User: The target is a DUF7352 domain-containing protein from Puppervirus.

Target sequence: MSNVILKYRALIAYDMPILSPGGRIVRWLSAAIQEPELPKLVTLWAEVEEEPQDAPGSAPDVTVLGRFTGAPLLGNEGAHIATVTSGGHTWHLFSPRDPEYHFVDPYRPSDSFRPTGFHKP

Starting minibinder: MEEEYLEEMLKVYKEAIRRVEIDKNSVMLLNGRGEGVRVLVSVFRDKKGDLVADLQIEKLDEKVSDDKIKKIAARILEELNEELEKVEQ

In silico complex, binder last:
Amino acid sequence: MSNVILKYRALIAYDMPILSPGGRIVRWLSAAIQEPELPKLVTLWAEVEEEPQDAPGSAPDVTVLGRFTGAPLLGNEGAHIATVTSGGHTWHLFSPRDPEYHFVDPYRPSDSFRPTGFHKP
Amino acid sequence: MEEEYLEEMLKVYKEAIRRVEIDKNSVMLLNGRGEGVRVLVSVFRDKKGDLVADLQIEKLDEKVSDDKIKKIAARILEELNEELEKVEQ
Repeated sequence: MSNVILKYRALIAYDMPILSPGGRIVRWLSAAIQEPELPKLVTLWAEVEEEPQDAPGSAPDVTVLGRFTGAPLLGNEGAHIATVTSGGHTWHLFSPRDPEYHFVDPYRPSDSFRPTGFHKP
Repeated sequence: MEEEYLEEMLKVYKEAIRRVEIDKNSVMLLNGRGEGVRVLVSVFRDKKGDLVADLQIEKLDEKVSDDKIKKIAARILEELNEELEKVEQ
């Protein structure tokens, strides 16, 4: 199995969940603002071990942490990924110290709430 | 706190969907909060090349009812599905 480089676009926030990443995030490589007209949308690049074709959605969700310059750290930050400037603010992006750190288990709608139009194969 | 209110988030989501190409090598991850919830959306292309969206809603206020969550989810699905259909034309 070969790893690939994938990109993820996310809104910058204190917790940035990366849902359905399509594979296991091996390591974060970098981040940048690629769309100046969308200053809150960051692009992140990662080395990814793609999930098997016969097991789509099997790779775990992960989280990226965003922190402002000057704000106190929360203590859950691990390796630094990148620092980007967006909307007059400088954000520092980290992977969590605990690689199994995830968003508090969100309320996911039951299958009756999942959008069939969004999931059209 | 830099997370957007839900309505502003949806405006940004729609504009991002229109402006940013979502190809096989990328995932668009959109988050926002408001009305006592955080909303998380993943937009990506599956192995067949079809656009797929996954929606999750996290309760931030324990007083938010399941009925309110369902209504928020339905609105978000309707608005995003409309934009995704435009992109696929």

Expert: All structures and binding effects discussed here are computed predictions, not experimental measurements.

User: The first design puts glutamine in place of Glu15 and glutamate in place of Leu84. These helical binder residues touch the target's Leu38 and Phe118, respectively. What happens?

Expert: The predicted effect is negative, and no reliable binding arrangement emerges. A charge may suit the target's aromatic ring less than leucine does, but either mutation could be responsible. The starting design remains the reference.

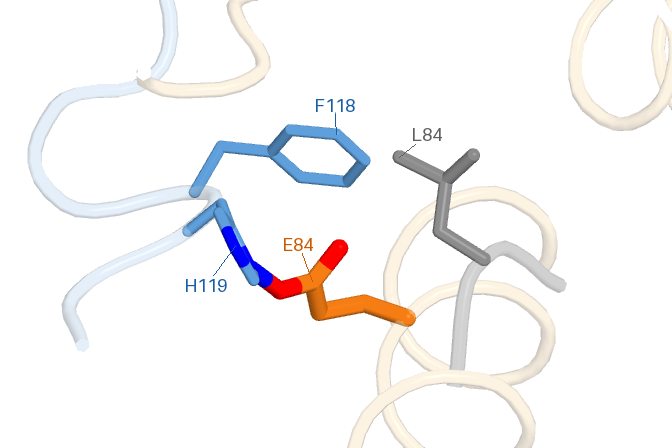
Glutamate in place of Leu84 near target Phe118 and His119, with the old side chain gray, the new one orange and target residues blue. Here and below, any dashes link polar atoms that lie close in one sampled model; some don't hold up in repeat predictions, and the text doesn't count them.

User: What about phenylalanine in place of Leu51, a third-strand residue that grazes target Phe118?

Expert: It ranks lower. The binder's placement is too uncertain for contacts to explain why.

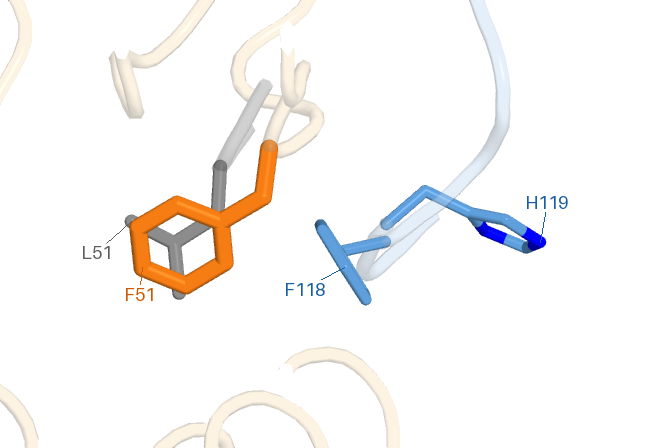
Phenylalanine in place of Leu51, with target Phe118 and His119.

User: And arginine in place of Met28, with phenylalanine in place of Asn81? The first-strand methionine brushes target Arg9, and the second-helix asparagine rests against target Phe118.

Expert: Computed binding goes down, without a trustworthy pose. The two arginines might repel, though the mutations cannot be judged separately.

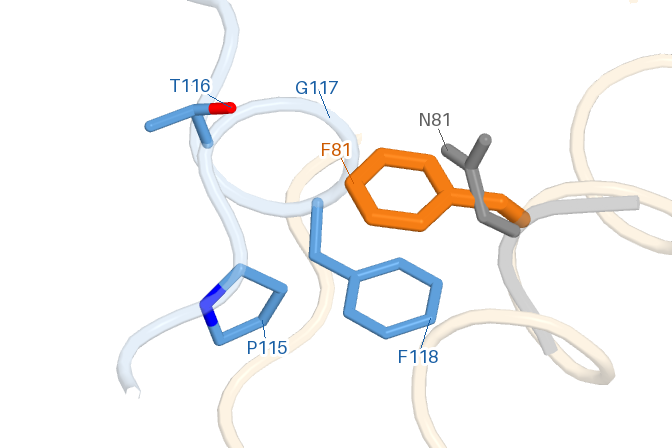
Phenylalanine in place of Asn81, overlaid on the earlier pose, with target Pro115, Thr116 and Phe118.

User: Take serine in place of Ala16 and phenylalanine in place of Leu55. The first-helix alanine just reaches target Leu38 and Leu41, and the third-strand leucine skims target Pro109.

Expert: The pair is predicted to impair binding and leaves the docking uncertain. Serine's hydroxyl may be a poor match for those leucines, or the ring may not fit.

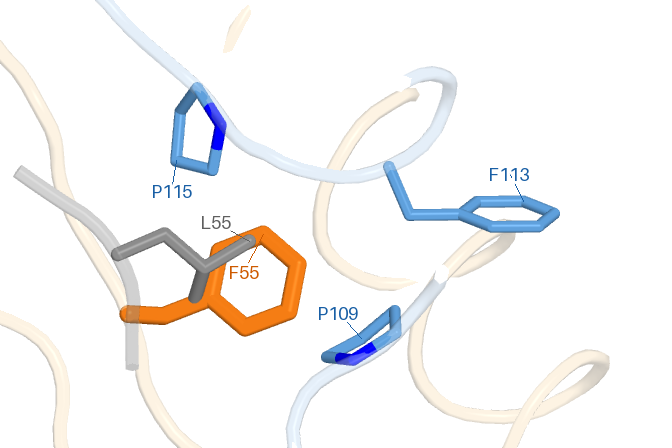
Phenylalanine in place of Leu55, with target Pro109, Phe113 and Pro115.

User: How about lysine in place of Gln56? This third-strand glutamine touches target Leu19, Pro106 and Arg108, and hydrogen-bonds to that arginine.

Expert: Computed binding goes up, making this the reference. Lysine lies against the target's Leu19, Asp105 and Arg108 and forms a salt bridge with its Asp61. That pairing probably outweighs the like charge of Arg108 nearby.

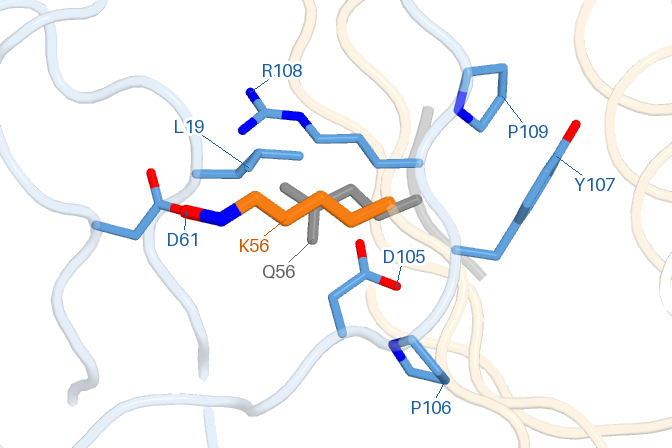
Lysine in place of Gln56, with target Leu19, Asp61, Asp105 and Arg108.

User: Next comes leucine in place of Ala16, with methionine in place of Leu40. The alanine lightly contacts target Leu38 and Leu41, while the second-strand leucine meets target Pro17 and Phe103.

Expert: The design ranks higher, and both mutations join the reference. Methionine keeps the same partners, and the new leucine settles against target Leu11 and Leu38. Fuller hydrophobic packing may explain it, though neither mutation is isolated. Binder Glu15 and Val20 lose contact with target Leu38 and Glu35, respectively.

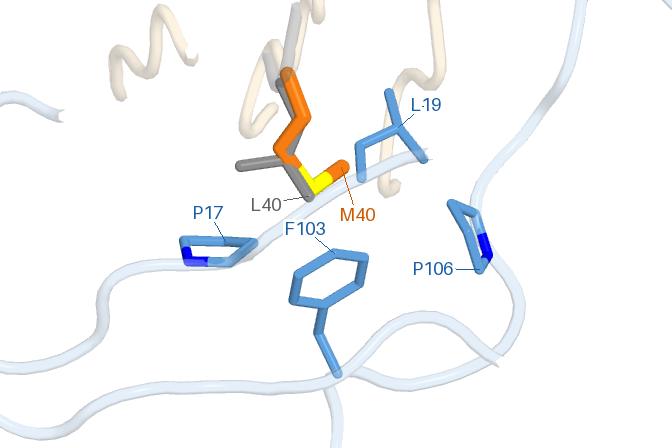
Methionine in place of Leu40, with target Pro17, Leu19 and Phe103.

User: What does isoleucine in place of Leu29 do? This first-strand leucine makes a backbone hydrogen bond with target Arg9 and also touches target Tyr8, Ala10, Ile18 and Leu19.

Expert: It is predicted to boost binding greatly and is carried forward. Isoleucine keeps the backbone bond and contacts target Arg9, Ala10 and Ile18. With fewer partners, the benefit probably comes from shape: side chains branched near the backbone favor strands, which could steady the pairing with the target's strand.

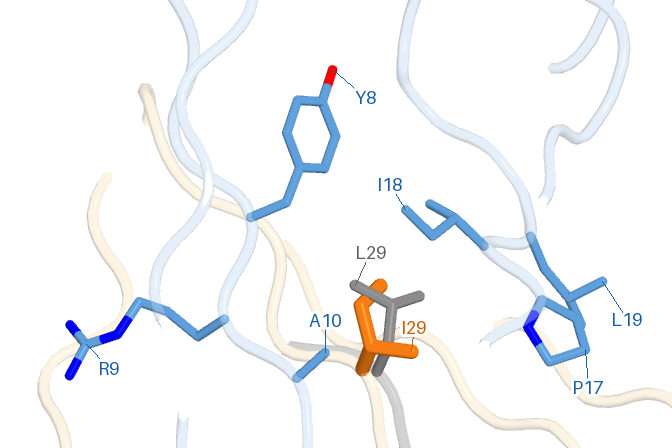
Isoleucine in place of Leu29, with target Arg9, Ala10 and Ile18.

User: Consider tyrosine in place of Met1 and glycine in place of Ser26. The terminal methionine has no lasting target contact, and the first-strand serine sits against target Lys7.

Expert: The predicted effect is strongly negative. The binder moves, tyrosine finds no steady partner, and glycine hardly reaches target Lys7. Glycine's flexibility may loosen the pairing strand, although tyrosine could contribute.

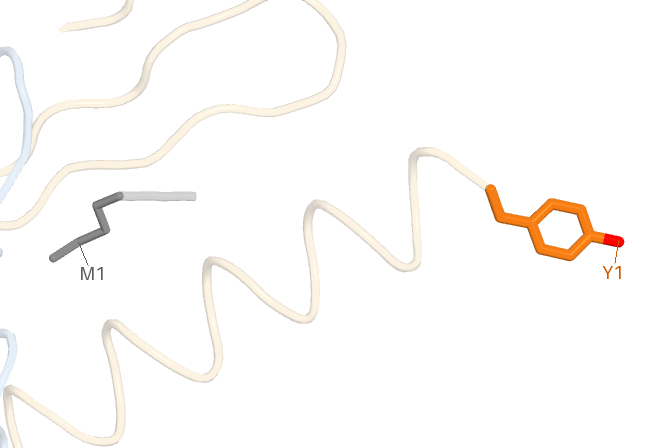
Tyrosine in place of Met1, with the old binder overlaid on the new pose and no target residue close enough to draw.

User: And valine in place of Arg33, which forms a salt bridge from the first strand to target Asp105?

Expert: Computed binding is about the same, so the reference stays. Valine has no steady partner. As the binder repositions, it gains contacts with target Tyr8, Pro17 and Pro21, while its Met40 leaves target Leu19 and its Asp54 loses a hydrogen bond to target Ser20. These changes may cancel out.

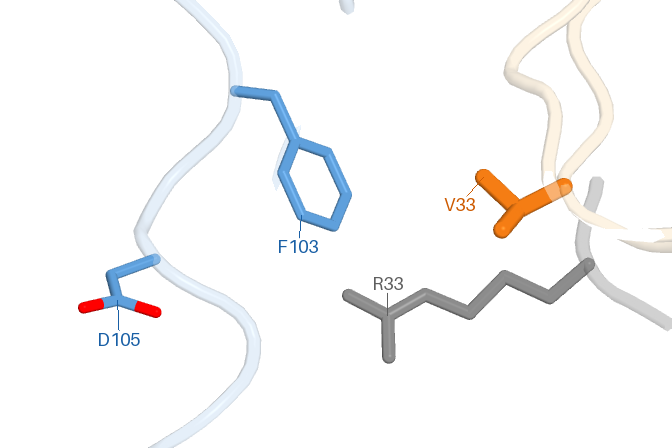
Valine in place of Arg33, with target Phe103 and Asp105.

User: What about methionine in place of Glu4, a first-helix residue with no persistent target contact in the reference?

Expert: It ranks far lower. The new methionine and binder Leu30 reach target Leu11, and binder Met1 meets target Tyr14 and Phe68, while binder Val20 loses target Leu41. These mostly added contacts don't explain the drop.

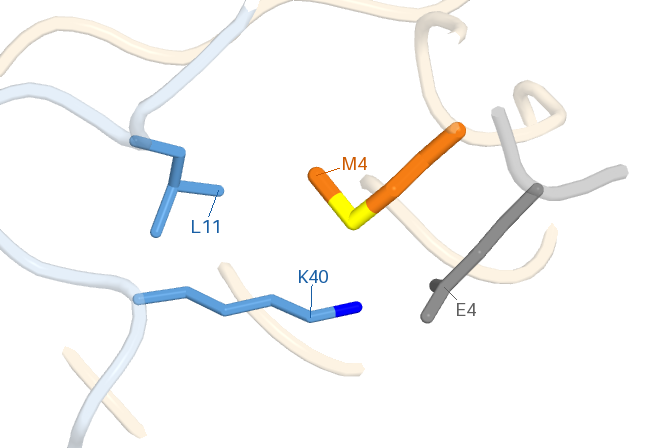
Methionine in place of Glu4, with target Leu11 and Lys40.

User: Suppose we put aspartate in place of Lys56, which now lies against target Leu19 and Arg114.

Expert: That is predicted to diminish binding sharply. Aspartate keeps both neighbors, but binder Met40 loses target Leu19. A short acid may cover that leucine poorly, and it cannot pair with target Asp61 as lysine does in some poses.

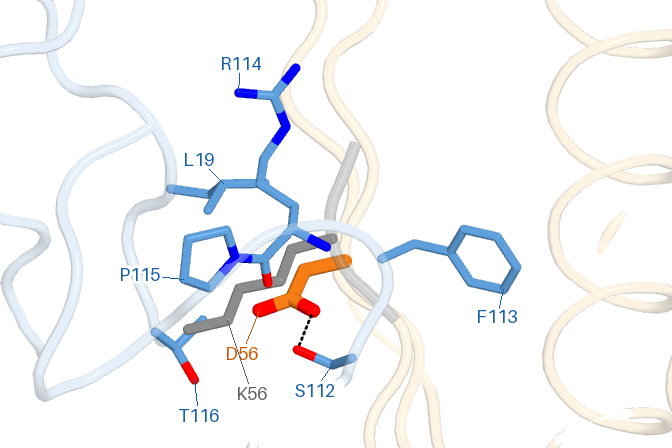
Aspartate in place of Lys56, with target Leu19 and Arg114.

User: How do methionine in place of Arg19 and alanine in place of Glu62 fare? The first-helix arginine touches target Leu38, and the loop glutamate grazes target Pro109.

Expert: Computed binding goes down. Methionine still meets target Leu38, alanine has no steady partner, and binder Val52 gains target His119. The contacts offer no clear cause, though losing a positive charge near target Glu37 might matter.

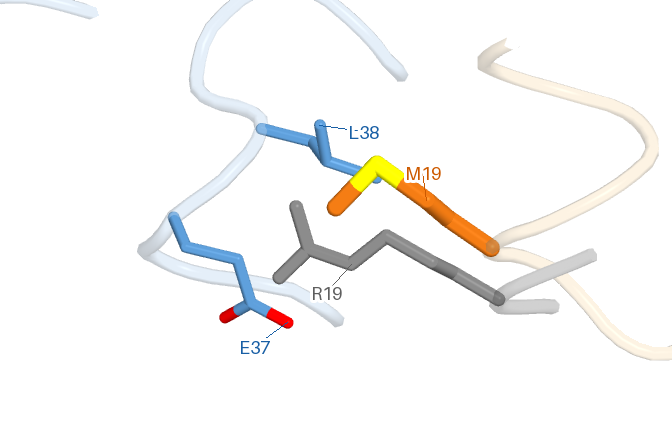
Methionine in place of Arg19, with target Glu37 and Leu38.

User: Now proline in place of Glu21 and asparagine in place of Asp54. The loop glutamate has no steady partner. The third-strand aspartate touches target Leu19, hydrogen-bonds to target Ser20 and forms a salt bridge with target Arg114.

Expert: Together they are predicted to improve binding, and this becomes the reference. The binder adopts a different pose, with proline just brushing target Arg9 and asparagine just brushing target Leu19. Proline might stiffen the loop before the pairing strand, but these faint contacts don't explain the gain or show which mutation supplies it.

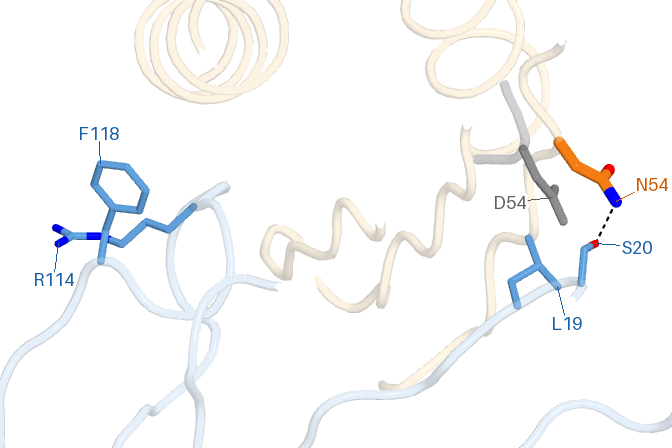
Asparagine in place of Asp54, with target Leu19, Ser20 and Arg114.

User: What about isoleucine in place of Asn31, with tyrosine in place of Phe44? The first-strand asparagine touches target Pro17, hydrogen-bonds to its backbone, and makes a backbone bond with target Thr116. The second-strand phenylalanine has no stable contact.

Expert: The predicted effect is heavily negative. In an altered pose, isoleucine touches target Met16 and Pro17 but makes neither hydrogen bond, and tyrosine skims target Ser20. New contacts from binder Leu16 to target Leu38 and binder Ile29 to target Leu19 apparently cannot compensate. Losing the amide is a plausible cause, although it is not tested alone.

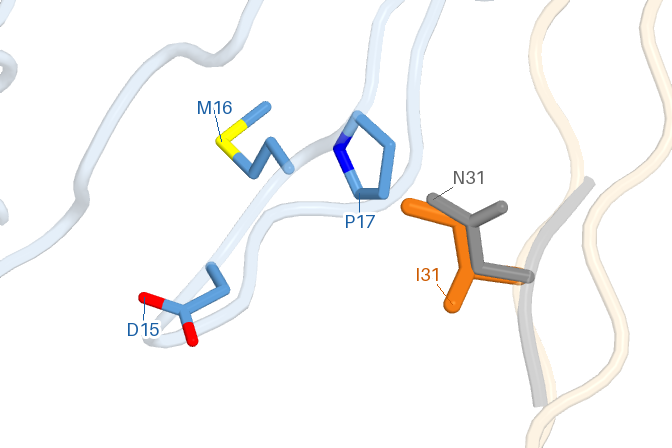
Isoleucine in place of Asn31, with the old binder overlaid on the new pose, beside target Asp15, Met16 and Pro17.

User: Take glutamate in place of Tyr5 and leucine in place of Met28. The first-helix tyrosine rests on target Phe113, and the methionine on target Arg9.

Expert: The design ranks about level and is not adopted. Leucine keeps the Arg9 contact, while glutamate has no steady partner, suggesting that the tyrosine's contact is dispensable.

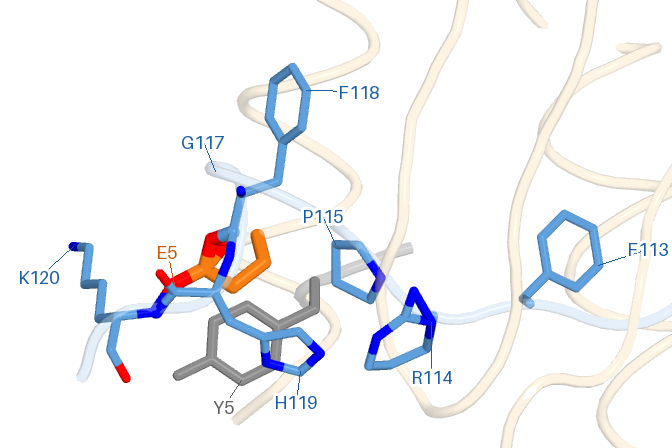
Glutamate in place of Tyr5, with target Phe113, Pro115 and Phe118.

User: And leucine in place of Met28 alone, at that same contact with target Arg9?

Expert: Computed binding is essentially unchanged, and methionine stays. Either nonpolar chain seems able to lie along the arginine. This also suggests that leucine is not masking a cost from losing binder Tyr5.

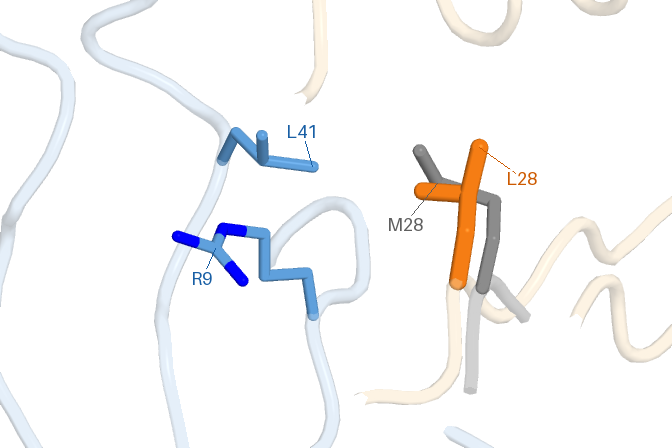
Leucine in place of Met28, with target Arg9 and Leu41.

User: What happens with threonine in place of Met40 and tyrosine in place of Phe44? The methionine spans target Pro17 and Leu19, and the phenylalanine has no regular partner.

Expert: The pair is predicted to impair binding. The binder shifts, threonine retains only target Pro17, and tyrosine meets target Pro21. Binder Lys56 gains packing against target Asp61, but binder Asn31 and Ser42 lose their hydrogen bonds to the backbones of target Pro17 and Leu19. Threonine may be too short for this patch.

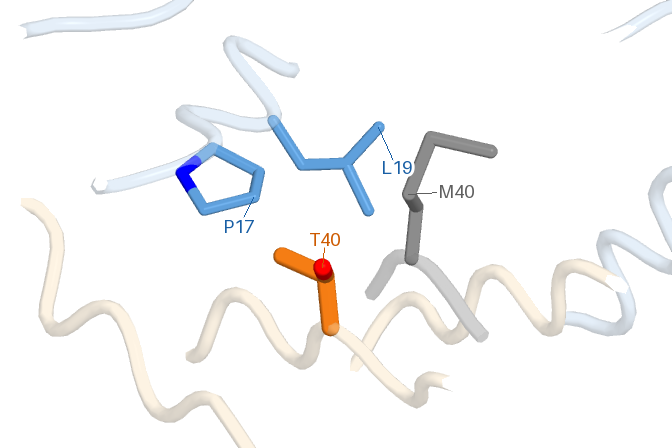
Threonine in place of Met40, with target Pro17 and Leu19.

User: How about tryptophan in place of Ile29, which bonds to the backbone of target Arg9 and nestles against target Ala10 and Ile18?

Expert: Computed binding goes down steeply. Tryptophan keeps the backbone bond but touches target Ile18 and Leu19, and its bulk probably displaces the binder. Binder Val27 loses target Tyr8, and binder Asn31 and Ser42 lose their bonds to the backbones of target Pro17 and Leu19. A new salt bridge from binder Arg19 to target Glu37 evidently falls short of compensating.

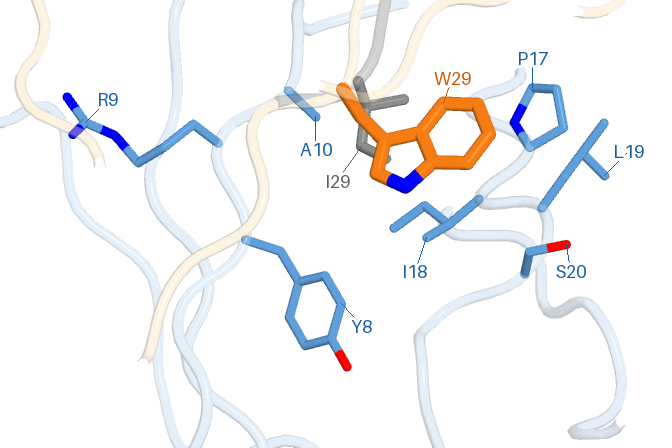
Tryptophan in place of Ile29, with target Arg9, Ala10, Ile18 and Leu19.

User: And threonine in place of Met40 with proline in place of Glu62? The methionine covers target Pro17 and Leu19, while the loop glutamate has no steady contact.

Expert: This ranks lower. The binder moves and its Lys56 packs against target Asp61, but threonine only skims target Pro17 and Leu19, and proline finds no partner. Both designs with this threonine fall, which points toward lost hydrophobic reach, though each carries another mutation.

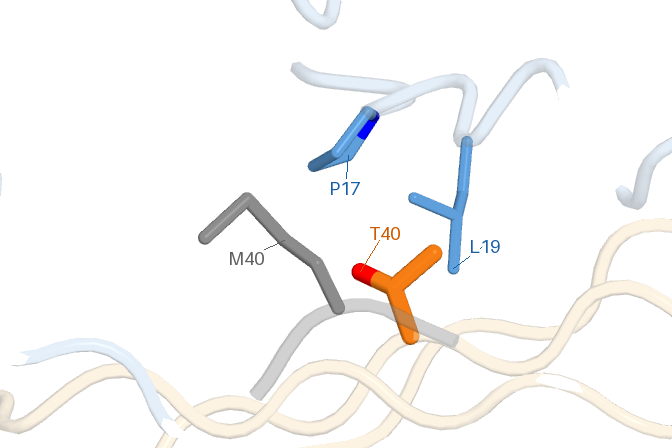
Threonine in place of Met40, with target Pro17 and Leu19.

User: Which design is best overall, and what does this target want?

Expert: The best carries Leu16, Pro21, Ile29, Met40, Asn54 and Lys56. It ranks far higher than the start, with a confidently predicted interface.

Final sequence: MEEEYLEEMLKVYKELIRRVPIDKNSVMILNGRGEGVRVMVSVFRDKKGDLVANLKIEKLDEKVSDDKIKKIAARILEELNEELEKVEQ

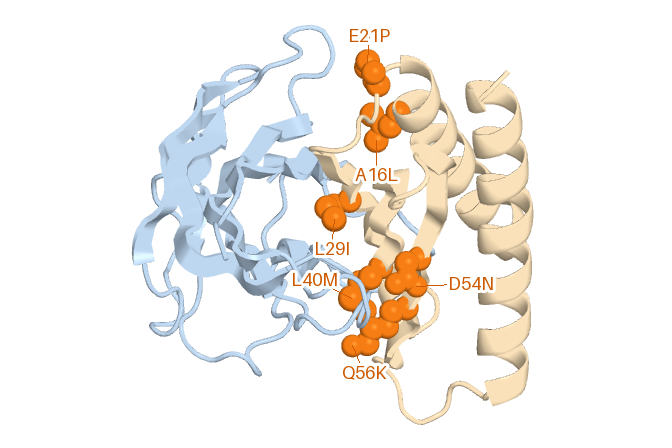
The final complex, with the target pale blue, the binder pale orange and side chains that differ from the start as orange spheres.

The predictions favor a binder strand paired with the target's edge, using the backbones of Asn25, Val27 and Ile29 against target Lys7 and Arg9. Position 29 does best with a compact, branched hydrophobic side chain against target Ala10 and Ile18, while position 28 accepts methionine or leucine.

They also favor small polar residues, binder Asn31 and Ser42, bonding to the backbones of target Pro17 and Leu19, with a long nonpolar chain at binder position 40 covering those residues. Binder Leu16 suits target Leu11 and Leu41, and position 56 prefers lysine, which can reach target Asp61. The binder's first helix also covers target Phe113 and Phe118, though its Tyr5 appears replaceable.

The clearest things to avoid are tryptophan at binder position 29, aspartate at 56, methionine at 4 and phenylalanine at 51. Glycine at 26, isoleucine at 31 and threonine at 40 also look unfavorable in the predictions, but only on evidence from paired mutations.